# Side-chain swaps in a nanobody against TfoX

The target is competence protein TfoX from Alphaproteobacteria: MSDIIAWIEEALAPVGAVTSRAMMGGRTVYCDGIVFAIVADDELWFKADATSDAIWDEAGCDRFTYQMGEKTGTMNYRRAPGDVHDDPDAMRHWAKIAIAAGARGQLKKAKRR

The starting nanobody, numbered sequentially along its chain, is: QVQLQESGGGLVQAGGSLRLSCAASGFTFSTLAMGWYRQAPGKEREFVAAITGNGWRFYADSVKGRFTISRDNAKNTVYLQMNSLKPEDTAVYYCAALVYTGGRDNTYWGQGTQVTVSS

All structures and binding outcomes here are predictions drawn from modelled interfaces, not measurements.

## Round 1: A33R

With A33R in CDR1, the nanobody is predicted to bind far worse than the starting design, which remains the baseline. Binder A33 lies against target I34 and shares a backbone-to-backbone hydrogen bond with target D32. The arginine variant cannot be placed reliably on the target. Main chains that pair this closely probably leave too little room for a long, charged side chain.

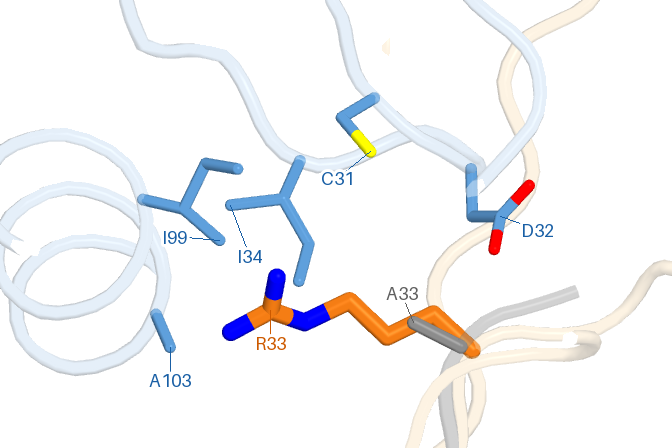
A33R laid onto the earlier pose near target D32, I34 and I99, with the old side chain gray, the new one orange and target residues blue. Only one of the repeated predictions is pictured each time, with dashes for its possible hydrogen bonds; the discussion ignores those that don't recur across predictions.

## Round 2: T52V and F58Y

Swapping T52V and F58Y together in CDR2 gives what is expected to be a much weaker binder, and neither is kept. In the baseline, binder T52 touches target V15 and hydrogen-bonds to its backbone, while binder F58 rests against the target helix at K96, I99 and A100. The variant has no dependable binding geometry. One swap removes a hydroxyl and the other adds one, and this round cannot separate their effects.

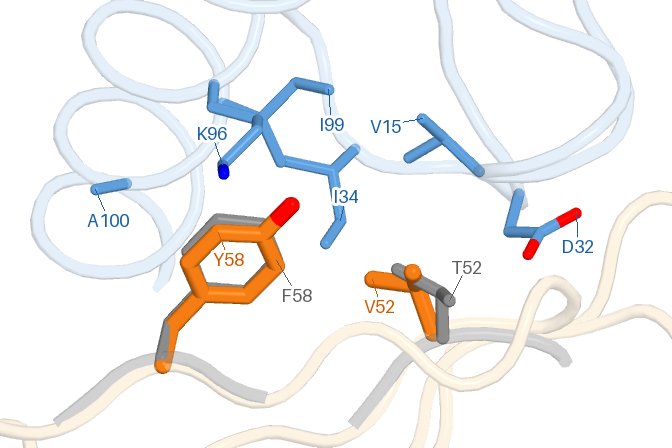
T52V and F58Y overlaid on the earlier pose, with target V15, K96, I99 and A100.

## Round 3: T52I

T52I is predicted to bind better and becomes the baseline. Isoleucine gives up threonine's hydrogen bond to the backbone of target V15, but still touches that residue and also reaches target D32, I34 and I99. Nearby, binder W56 gains contact with target I99, and binder N54 loses its hydrogen bond to the backbone of target A13.

Filling this largely nonpolar space seems to be worth more than the lost bonds. Since the hydroxyl at 52 is dispensable, suspicion for round 2 shifts toward F58Y, although valine may simply be too short to compensate.

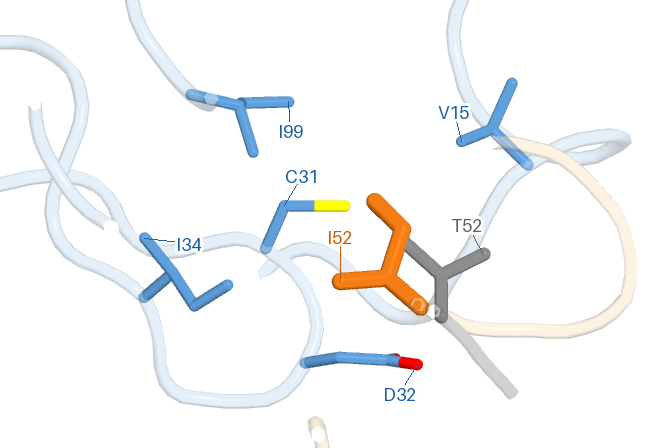
T52I among target V15, D32, I34 and I99.

## Round 4: G53W and F58W

The pair G53W and F58W makes the nanobody far less likely to bind, by the model, so the baseline stands. Binder G53 sits close enough to hydrogen-bond through its backbone to target D32, and binder F58 already covers target K96, I99 and A100. No convincing complex emerges with the tryptophans. Their large rings could crowd either site, but neither swap can be blamed individually.

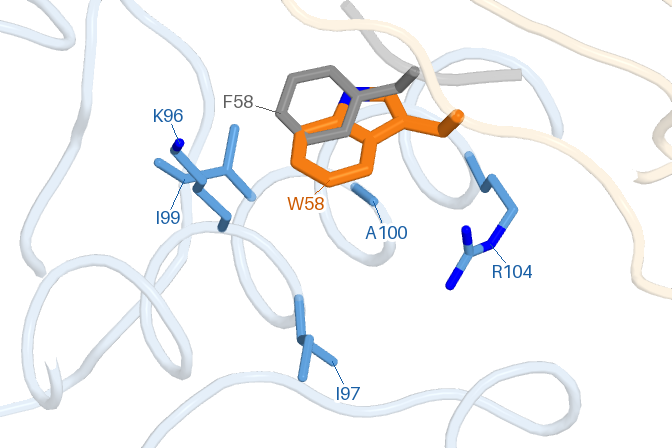
F58W beside target K96, I99, A100 and R104.

## Round 5: W56N and R104T

Much weaker binding is expected from W56N in CDR2 combined with R104T in CDR3, and both are dropped. Binder W56 spreads across target V15, R92, K96 and I99, whereas binder R104 only grazes target R21. The variant's position on the target is uncertain. Losing tryptophan is the likelier cause, since a small, polar asparagine cannot replace so broad a surface, though that swap is not tested alone.

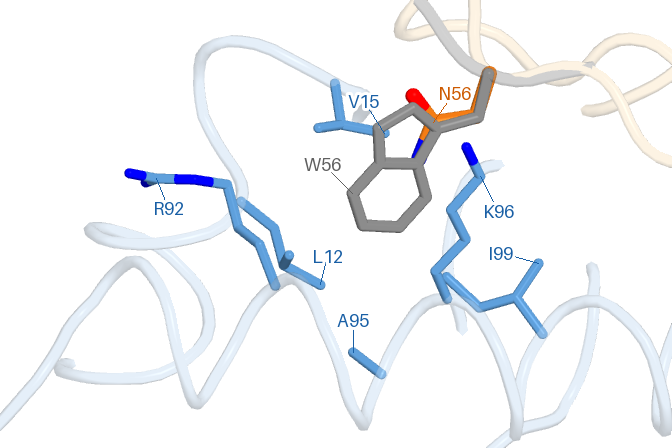
W56N superimposed on the earlier pose, with target V15, R92, K96 and I99.

## Round 6: L32A and G53S

The nanobody carrying L32A in CDR1 and G53S in CDR2 is predicted to bind better, and both swaps join T52I in the baseline. Binder L32 only brushes target D32, and alanine there makes no consistent contact. Binder S53 keeps glycine's backbone hydrogen bond to target D32 while adding bonds to that aspartate and to the backbone of target V15.

Some contacts disappear: binder I52 with target I99, binder Y100 with target Y30, and the backbone bond from binder G103 to target R21. Serine's compact hydroxyl plausibly outweighs these losses, but trimming the leucine may also contribute.

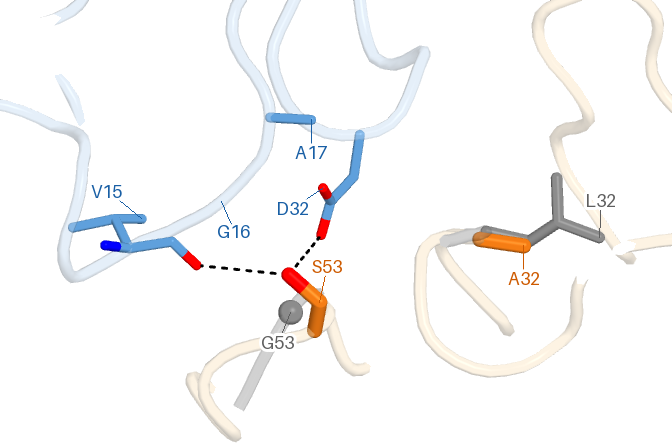
L32A and G53S near target V15, G16, A17 and D32.

## Round 7: F58P

F58P is expected to be a far weaker binder and is set aside. It removes the ring that lies against target K96, I99 and A100, and the model finds no reliable fit without it. Proline offers less surface, restricts the backbone and lacks an amide hydrogen, so both lost contact and local distortion are possible explanations.

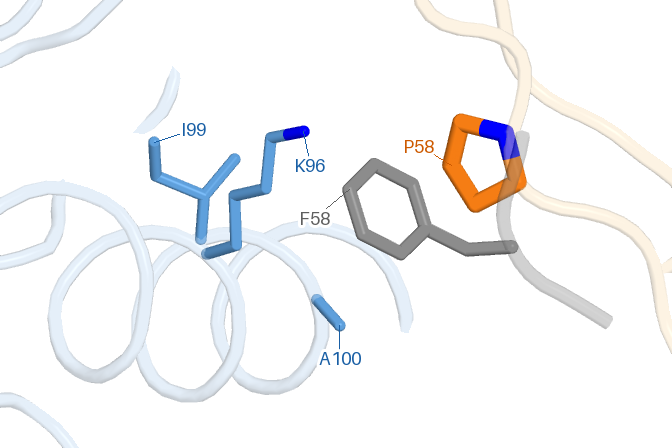
F58P facing target K96, I99 and A100.

## Round 8: N54D and R104Q

By the model, N54D with R104Q is much less likely to bind, leaving the baseline unchanged. Binder N54, in CDR2, nestles against target V15, and their backbones share a hydrogen bond. Binder R104 has only glancing contact with target R21. The variant yields no trustworthy structure to inspect. Both swaps make the binder more negative, but position 54 is more closely engaged and is the stronger suspect.

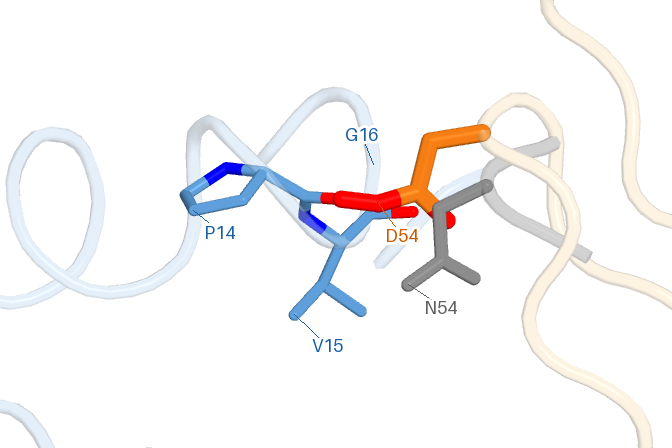
N54D next to target P14, V15 and G16.

## Round 9: I52W and F58E

Combining I52W and F58E is predicted to make binding far worse, and neither carries forward. In this baseline, binder I52 touches target D32 and binder F58 meets target K96, I99 and A100. The variant has no well-defined placement. Tryptophan may overfill position 52, while glutamate puts a charge on a mostly nonpolar patch, even with target K96 nearby. Either could account for the result.

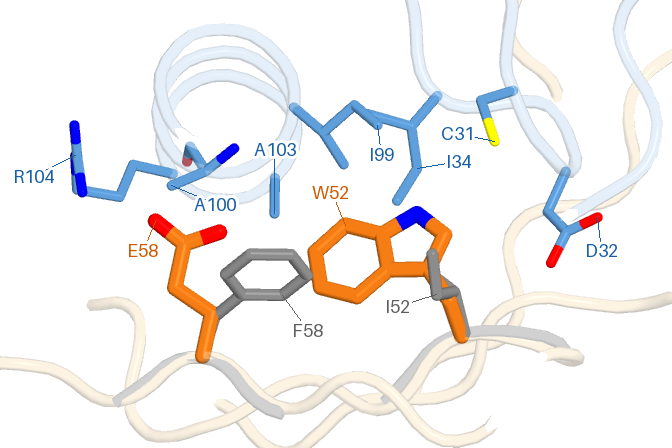
I52W and F58E laid over the earlier pose, with target D32, I34, I99 and A100.

## Round 10: F58H

A much weaker binder is expected from F58H, so phenylalanine stays. Histidine also offers a flat ring to target K96, I99 and A100, yet the model cannot settle on a complex. Its ring is smaller and more polar, which suggests that this site needs hydrophobic surface as well as aromatic shape.

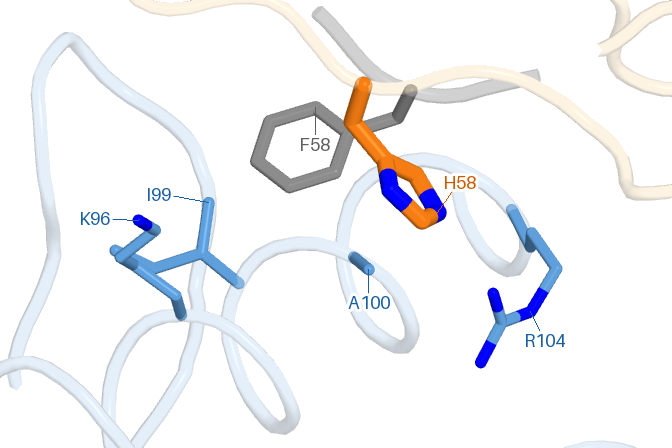
F58H alongside target K96, I99, A100 and R104.

## Round 11: I52R

I52R leaves the nanobody far less likely to bind, by the model, and is discarded. Because binder I52 touches target D32, a salt bridge might look feasible, but no credible bound arrangement appears. Target V15, I34 and I99 also surround this position, and fitting a long, charged group among them probably costs more than an ion pair could repay.

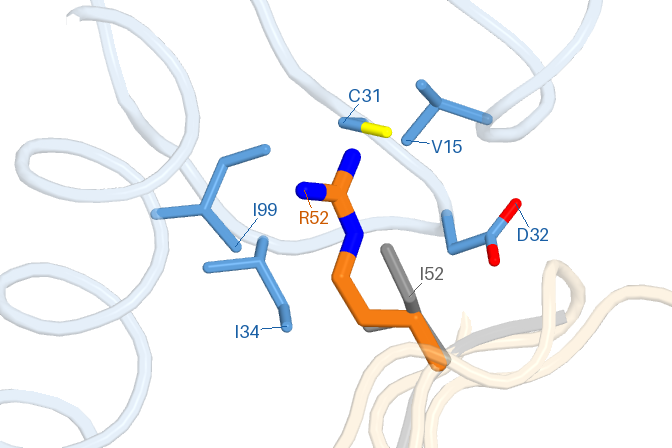
I52R placed on the earlier pose among target V15, D32, I34 and I99.

## Round 12: N54D

On its own, N54D is predicted to bind far worse, and the baseline keeps asparagine. Aspartate could in principle preserve the backbone bond and contact with target V15, but the variant again lacks a reliable fit. Since the two side chains are similar in size, charge is the likely problem, perhaps through repulsion from the target's backbone carbonyls. This swap is enough to explain round 8 without invoking R104Q.

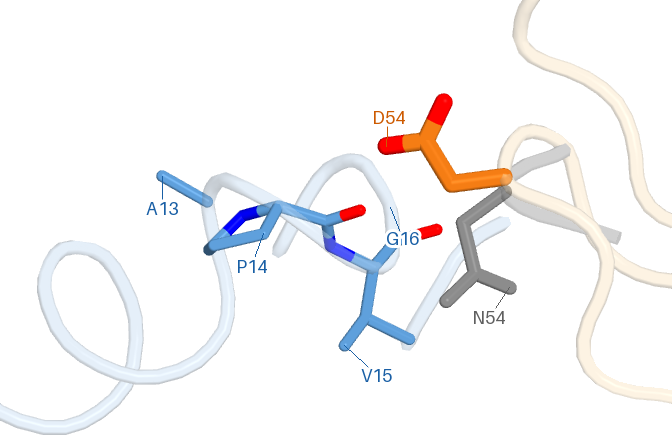
N54D beside target A13, P14, V15 and G16.

## Round 13: L98F

L98F in CDR3 is expected to be a far stronger binder and becomes the baseline. Phenylalanine meets the same target residues as leucine: G33, I34 and Q106. Further along the loop, binder Y100 gains a hydrogen bond to the backbone of target S20 and regains contact with target Y30, while binder R104 comes close to the similarly charged target R21.

Unchanged partners at 98 do not by themselves explain so large a gain. A flat ring may cover the target's glycine more fully and help seat the rest of CDR3.

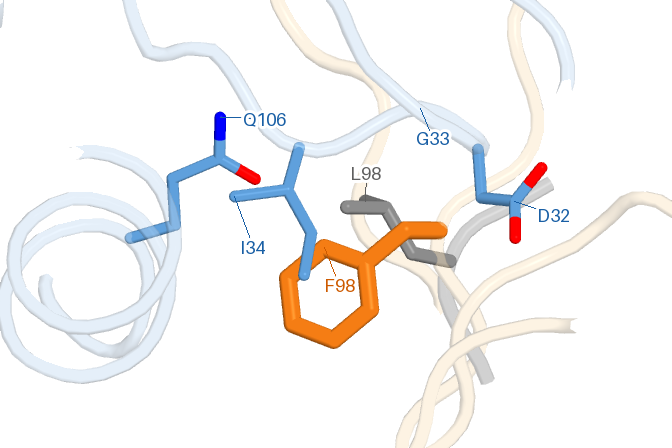
L98F with target D32, G33, I34 and Q106.

## Round 14: S53N

The S53N variant is predicted to bind worse, so serine is retained. Asparagine keeps the backbone hydrogen bond to target D32 but loses serine's additional bonds to target D32 and V15. Binder N106 also loses its bond to the backbone of target G33. Added contacts elsewhere, including binder I52 with target V15 and binder W56 with target I99, do not make up the difference. Serine's short reach appears to suit this site, supporting a role for it in round 6.

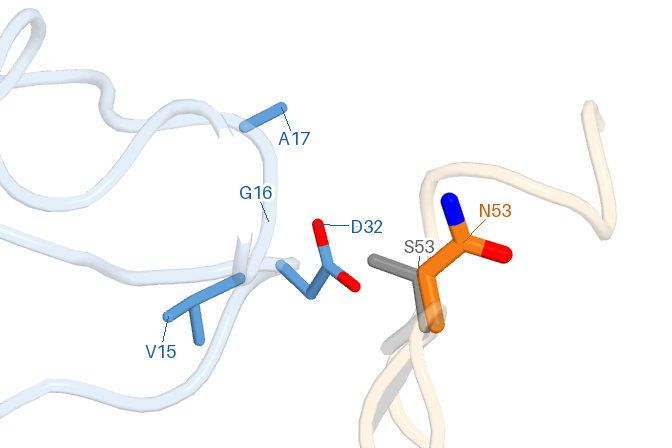
S53N near target V15, G16, A17 and D32.

## Round 15: G102P

With G102P in CDR3, predicted binding is about the same, and the baseline keeps glycine. Either residue only skims target R21. The neighbouring binder residues adjust around that arginine: Y100 touches it, T101 and R104 form backbone hydrogen bonds to it, and the R104 side chain loses contact. The loop seems to trade one comparable arrangement for another.

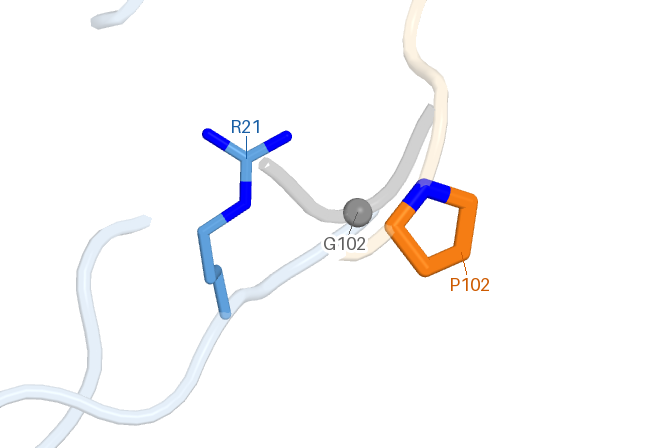
G102P and target R21.

## Round 16: R104F

R104F is about as likely to bind as the baseline, by the model, and is not adopted. Binder R104 lies against target R21 despite their shared positive charge. Phenylalanine preserves the contact without that repulsion, and binder G103 gains a backbone hydrogen bond to target R21. The lack of benefit suggests that the like charges cost little, perhaps because water screens them.

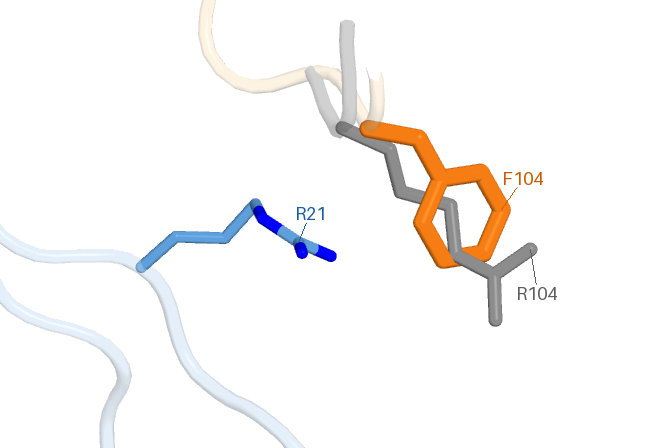
Binder swap R104F beside target R21.

## The resulting design and what TfoX favors

The best design overall comes from round 13, carries L32A, T52I, G53S and L98F, and is predicted to bind far better than the start: QVQLQESGGGLVQAGGSLRLSCAASGFTFSTAAMGWYRQAPGKEREFVAAIISNGWRFYADSVKGRFTISRDNAKNTVYLQMNSLKPEDTAVYYCAAFVYTGGRDNTYWGQGTQVTVSS

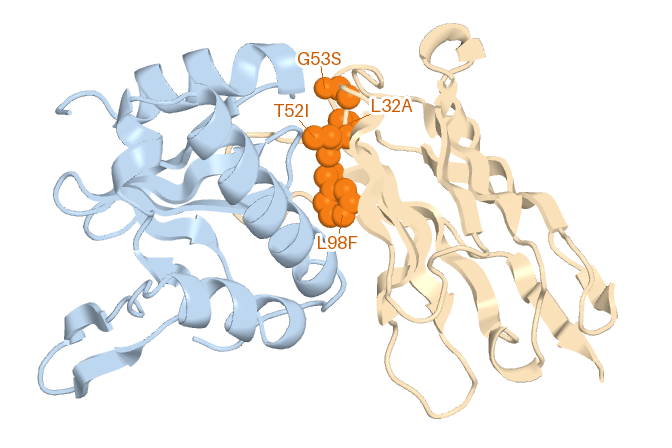
The whole final complex, with the target pale blue, the binder pale orange and side chains that differ from the start as orange spheres.

The predictions favor well-fitted hydrophobic side chains along the target's helix and adjoining loop. On the binder, that means isoleucine at 52 near target I99, phenylalanine at 58 against target K96, I99 and A100, and phenylalanine at 98 over target G33, I34 and Q106. Binder W56 probably matters too, covering target V15, R92 and K96. Framework residues Y37, R45, F47 and W109 extend the interface across target A103, R104 and L107, although no swap tests them.

Around target V15 and D32, the predictions favor compact, uncharged binder residues that allow close hydrogen bonding: alanine at 33, serine at 53 and asparagine at 54. Binder positions 102 and 104 look more forgiving. The choices to avoid, by the model, are arginine at 33 or 52, asparagine at 53, aspartate at 54, and histidine or proline at 58. Tryptophan at 52 or 53 and the other replacements at 58 also warrant caution, though they are seen only in paired swaps.